# Mutations in a minibinder against a Vibrio adhesin

The 63-residue minibinder covered a surface of a Vibrio adhesin made mostly of β-strands, pairing its first strand with one of them and laying its third helix across the neighbouring side chains.

Target sequence: MDLLTPILLLASLSAADTPSTVIQCGVQAEHNASLTIKLFKKNMVVETLSADALSEQGTILDLKRTDSRKILGTQVFIANGSATMNNKFKKHTTVRYVIDKDFVEVLSSEFSSDGFMVDADSARFEHCKMTQNPA

Starting binder: SRESARFEIPLATLERLADVGRRSDDVEAAAAAGRRVYPGLGPVSDRFVFHFLLNVAEFVDQQ

This is the structural model for those sequences.
Amino acid sequence: MDLLTPILLLASLSAADTPSTVIQCGVQAEHNASLTIKLFKKNMVVETLSADALSEQGTILDLKRTDSRKILGTQVFIANGSATMNNKFKKHTTVRYVIDKDFVEVLSSEFSSDGFMVDADSARFEHCKMTQNPA
Amino acid sequence: SRESARFEIPLATLERLADVGRRSDDVEAAAAAGRRVYPGLGPVSDRFVFHFLLNVAEFVDQQ
Repeated sequence: MDLLTPILLLASLSAADTPSTVIQCGVQAEHNASLTIKLFKKNMVVETLSADALSEQGTILDLKRTDSRKILGTQVFIANGSATMNNKFKKHTTVRYVIDKDFVEVLSSEFSSDGFMVDADSARFEHCKMTQNPA
Repeated sequence: SRESARFEIPLATLERLADVGRRSDDVEAAAAAGRRVYPGLGPVSDRFVFHFLLNVAEFVDQQ
């Protein structure tokens, strides 16, 4: 059992998994945070680093949807991911990258398991760039 | 800019909000429709409501 566990971890790390999309935004005084979003085949990883904090938490979400479309003459990229937290809460995060204006809006919602209680937080990040790797 | 909110939303209302989120590709129209279903969305911006409705739709779809 112990030998199989380390072998499985090494196999996961050695699978040359390169994100298909990387979005990086710089620190803004308004937010005091930087943002990195990485999209993989099945996952979305969201990292925020506060300028005031010594550490940051990476959130790993199941990637549910991506969409690229033109809204009111502006090209946008939308991604949605979700995760179950503590068996009692589900987190949903929507990212909207407005390509022409180089900003991202992120909205995260945490639902109780019955949906009744919802905490939602939205933040805008600027000085963003997106890199995409064709398959 | 940042916006935060806490909502207490009955399940039947949440399902109606999900229907708005599934159909919406216009921010202002989606926000107006969402606010008619749940007036508690009044204080937050149209873009907040739009993104929130997308999260609601995904949450309901996973139930």

Binder residues Ser1, Glu3, Ala5, Phe7 and Ile9 formed a ladder of backbone hydrogen bonds with the target segment from Arg124 to Phe116. The helix met the target's hydrophobic Leu107, Phe111, Val118 and Ala120, as well as the charged Arg96 and Glu105. All structures and outcomes came from computational prediction, and none was measured experimentally. Each variant was built on and compared with the current lead, initially the starting binder.

(1) P10I+Q62R was predicted to bind far more weakly. Binder Pro10, in a loop, had only grazed target Phe116, and Gln62 had no stable partner. The variant could not be placed reliably, and these sparse contacts did not explain the loss.

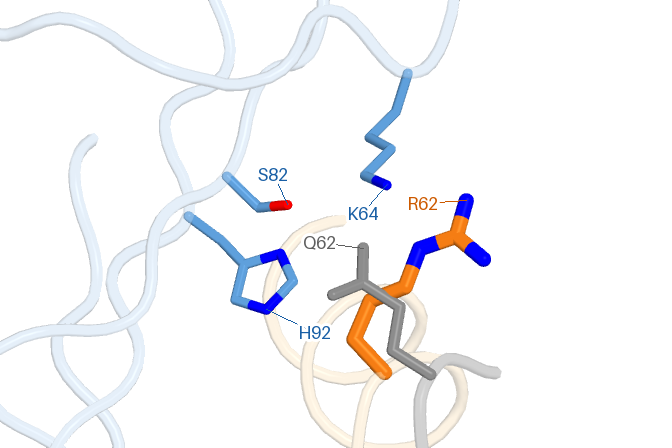
Q62R overlaid on the earlier pose near target Lys64, Ser82 and His92, with the old side chain gray, the new one orange and target residues blue. Here and below, any dashes link polar atoms that lie close in one sampled model; the description keeps to bonds found in a majority of the models.

(2) L14S+V56F came out far behind in the prediction. Binder Val56 had rested against target Phe111, which Leu14 also brushed. No dependable complex emerged; crowding by phenylalanine or poorer helix packing with serine may have been responsible.

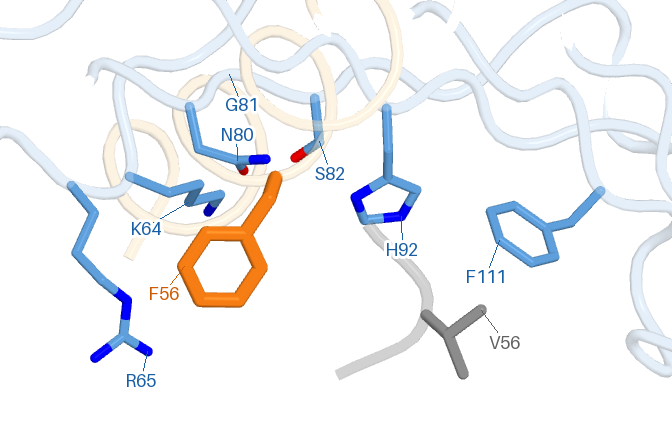
V56F overlaid on the earlier pose near target Asn80, His92 and Phe111.

(3) E3S was predicted to be tolerated, without a gain, and was not kept. Serine preserved the backbone hydrogen bond to target Ser122, suggesting that the main chain mattered most here.

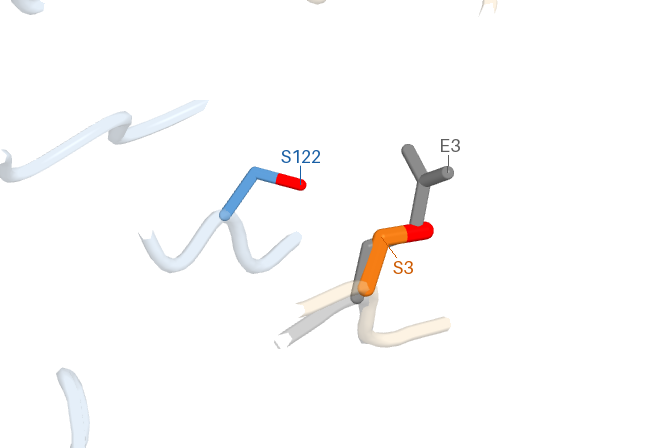
E3S beside target Ser122.

(4) E3S+F7I was predicted to weaken binding. Both strand positions retained their backbone bonds, to target Ser122 and Val118 respectively. Because E3S alone was neutral, losing the aromatic ring at position 7 was the likelier cause.

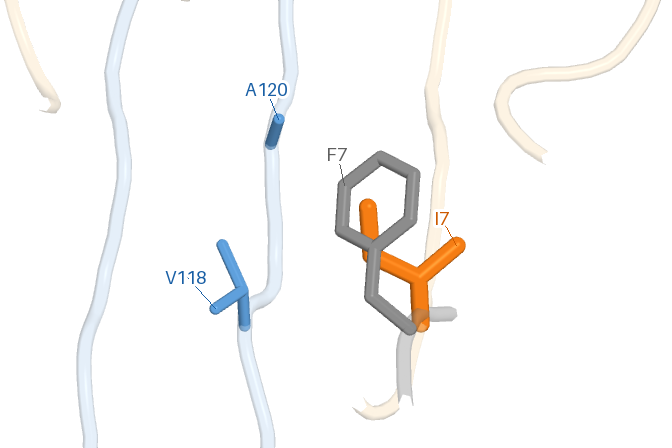
F7I beside target Val118 and Ala120.

(5) F48L+N55G+Q62F was predicted to be highly damaging. In the binder's third helix, Leu48 still reached target Ser122 but no longer Ala120, and Gly55 gave up hydrogen bonds to Ser109 and the Leu107 backbone. New packing between binder Phe62 and target Lys64 apparently could not compensate.

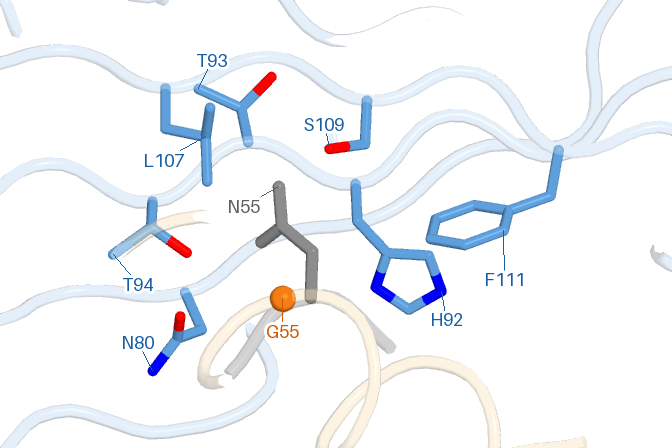
N55G with target His92, Thr94, Leu107, Ser109 and Phe111.

(6) L54I left predicted binding about the same. Binder Leu54 had lacked a consistent partner, whereas isoleucine met target Arg69 and Arg96, and hydrogen bonds to Arg69 and Thr94 appeared elsewhere. The extra contacts brought no evident benefit, and the current lead stayed.

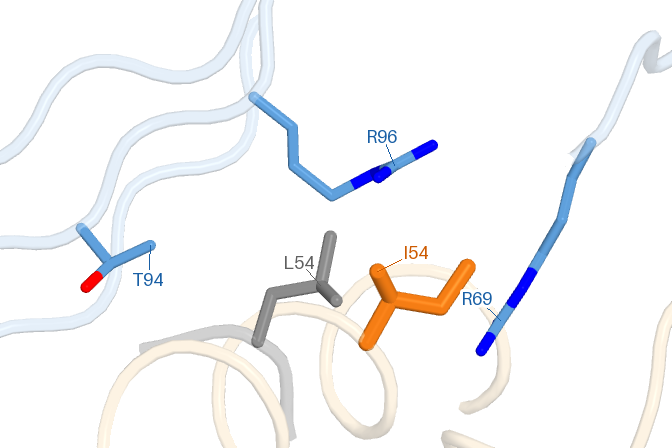
L54I with target Arg69, Thr94 and Arg96.

(7) F7Y+E8P was predicted to bind more tightly and became the current lead. Binder Tyr7 kept the backbone bond to target Val118, while Pro8 only skimmed Phe116 and Met117, where Glu8 had packed against the latter. Binder Gln62 also gained a hydrogen bond to target Asn80. Proline may have stiffened the strand's end, but neither mutation was tested alone.

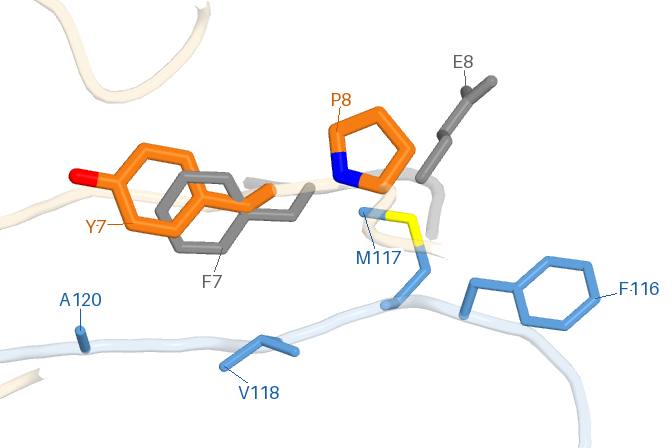
F7Y+E8P with target Phe116, Met117, Val118 and Ala120.

(8) P10I alone was predicted to weaken binding sharply. No reliable binding mode remained, although binder Pro10 had made only glancing contact with target Phe116. Its rigid ring may have shaped the loop leaving the paired strand, which could also account for variant 1.

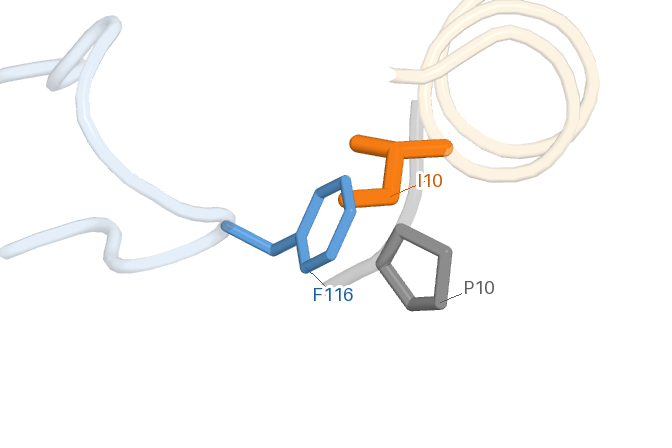
P10I overlaid on the earlier pose beside target Phe116.

(9) S4E+L14D+F50M fell far behind in the prediction. Binder Ser4, Leu14 and Phe50 had contacted target Asp121, Phe111 and Ile71 respectively, but the variant's placement was uncertain. Glutamate near an aspartate and a charge at a hydrophobic helix position were both plausible liabilities.

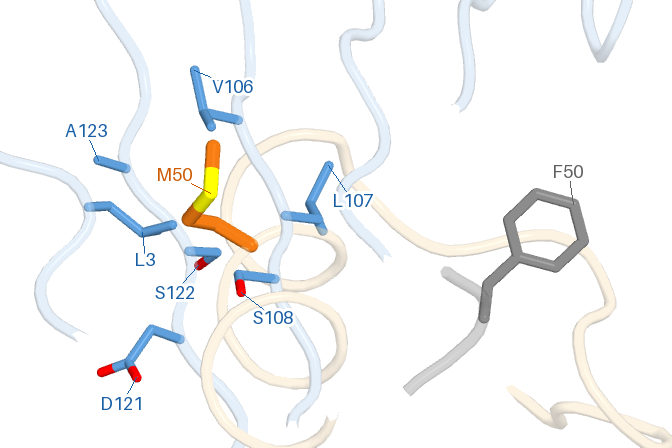
F50M overlaid on the earlier pose with target Val106, Leu107, Ser108 and Ser122.

(10) N55W+F59I+Q62S was predicted to bind much more weakly. It removed the side chains of binder Asn55 and Gln62, hydrogen-bonded to target Leu107, Ser109 and Asn80, and the Phe59 ring that lay against His92 and Phe111. The modelled complex was unreliable, and the contributions could not be separated.

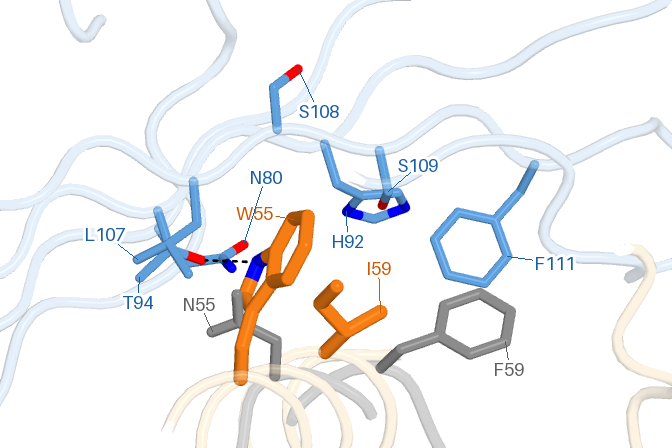
N55W+F59I with target His92, Thr94, Leu107, Ser109 and Phe111.

(11) N55S came out level in the prediction and was not retained. Serine still touched target Thr94 but lacked asparagine's hydrogen bonds to Leu107 and Ser109. Those bonds therefore seemed dispensable, and their loss alone was unlikely to explain variant 5.

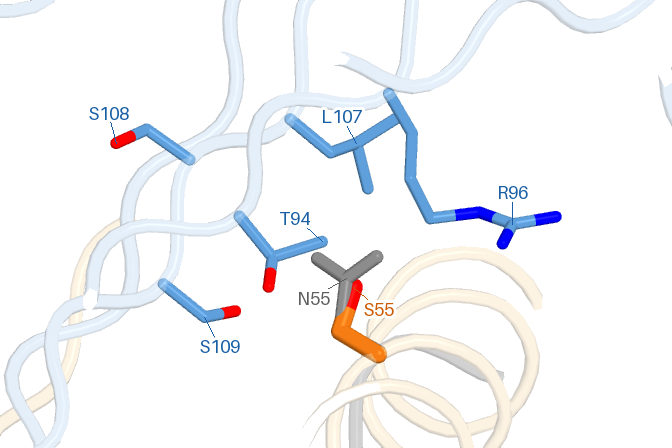
N55S with target Thr94, Arg96, Leu107 and Ser109.

(12) P10D+R47E+F59Y was predicted to be neutral, so the current lead stood. Binder Arg47 had formed a salt bridge with target Glu105 while lying near the like-charged Arg124. Glutamate reversed this compromise, bridging Arg96 and Arg124 but approaching Glu105. Binder Tyr59 lay against target Lys90, His92 and Phe111, and Asp10 against Phe116, so proline was not essential at position 10 in this combination.

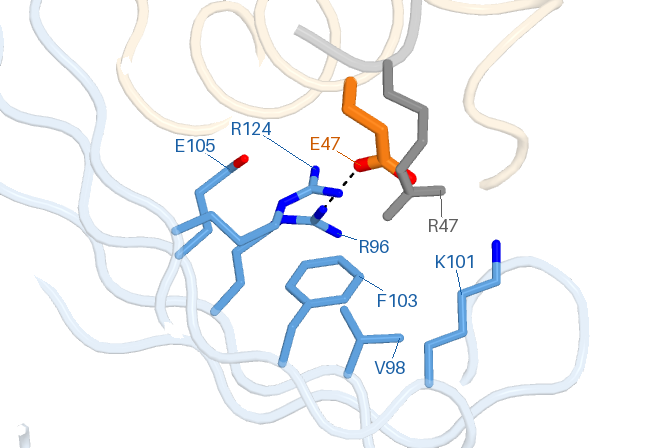
R47E with target Arg96, Glu105 and Arg124.

(13) L54A+N55W was predicted to be severely damaging. Binder Ala54 lost leucine's contact with target Arg96, while Trp55 spread over His92, Leu107, Ser109 and Val118, keeping a hydrogen bond to Ser109. Binder Glu58 lost touch with target Ile78 and Thr94. The bulky indole may have shifted the helix, although N55W was never tested alone.

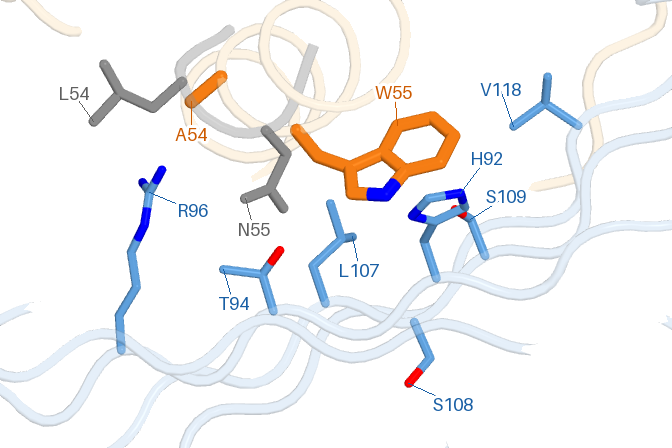
L54A+N55W with target His92, Arg96, Leu107, Ser109 and Val118.

(14) H51G was predicted to strengthen binding and was carried forward. Binder His51 had leaned on target Val98 and Leu107, whereas glycine made only faint contact with Thr94 and Leu107. The contacts did not explain the gain, though removing the ring may have let the helix settle more comfortably.

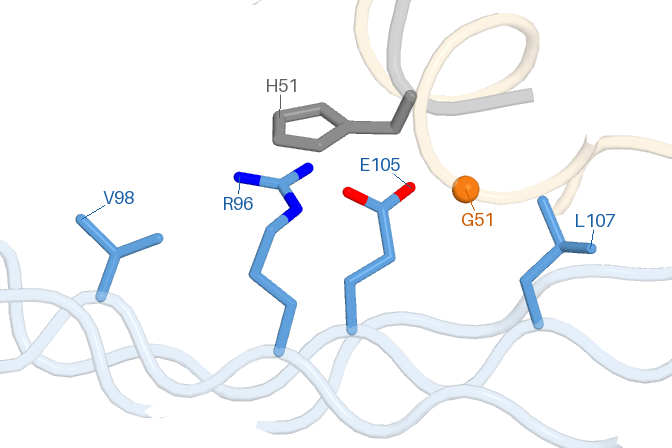
H51G with target Arg96, Val98, Glu105 and Leu107.

(15) R6E+I9L+F48H trailed the current lead by a wide margin in the prediction. No trustworthy arrangement was found. Binder Arg6 had formed a salt bridge with target Asp119, which glutamate would be expected to repel, and Ile9 had paired with the Phe116 backbone. Binder Phe48 had covered target Leu107 and Ala120 through Ser122, a patch perhaps less suited to polar histidine.

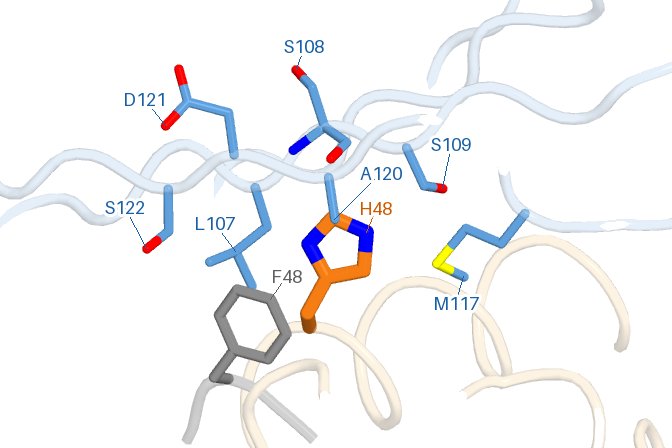
F48H with target Leu107, Ala120, Asp121 and Ser122.

(16) S1K+F48I was predicted to weaken binding greatly. Binder Lys1 stayed in contact with target Glu30 but lost the backbone pairing with Arg124, and Ile48 reached only Ser122. As in variant 5, a smaller aliphatic side chain at position 48 covered less surface, though either mutation could have contributed.

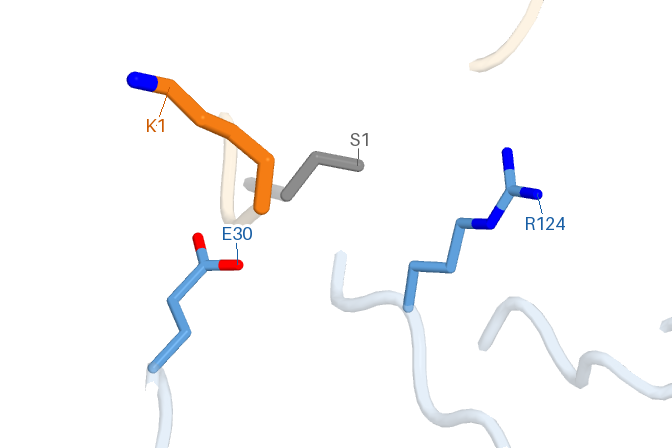
S1K with target Glu30 and Arg124.

(17) R47S+E58D+F59Y came out ahead in the prediction and was adopted. Binder Arg47 had bridged target Glu105 while close to the positive Arg96 and Arg124. Serine instead hydrogen-bonded to both Arg96 and Glu105, plausibly relieving repulsion. Binder Asp58 lost glutamate's salt bridge to target Arg65, and Tyr59 kept phenylalanine's contacts with Lys90, His92 and Phe111. No single mutation could be credited.

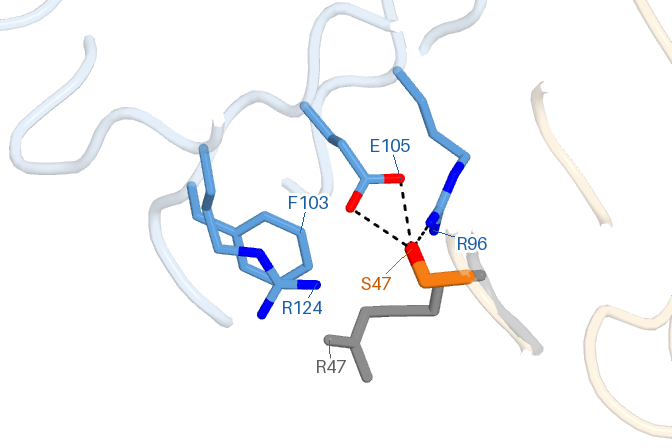
R47S with target Arg96, Phe103, Glu105 and Arg124.

Variant 17 was the best design overall. It carried F7Y+E8P+R47S+H51G+E58D+F59Y and was predicted to bind far more tightly than the starting binder, with a confidently modelled interface.

Final binder: SRESARYPIPLATLERLADVGRRSDDVEAAAAAGRRVYPGLGPVSDSFVFGFLLNVADYVDQQ

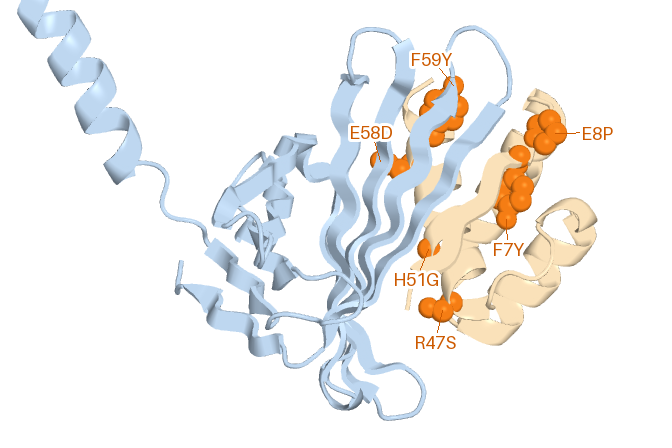
The final complex, with the target pale blue, the binder pale orange and side chains that differ from the start as orange spheres.

Overall, the predictions favored a binder strand paired with the target backbone from Phe116 to Arg124, with an aromatic residue at binder position 7 and Arg6 opposite target Asp119. On the binder helix, they favored hydrophobic coverage: Phe48 and Phe52 over target Leu107, Val118 and Ala120, and Val56 and an aromatic residue at 59 against Phe111. Smaller side chains suited other helix positions, namely glycine at 51, asparagine or serine at 55 and, within a combined change, neutral serine at 47 amid the target's mixed charges. Isoleucine at binder position 10 was clearly disfavored. Tryptophan at 55, phenylalanine at 56, polar residues at 14 and replacements for Phe48 also appeared worth avoiding, although each was seen only alongside other mutations.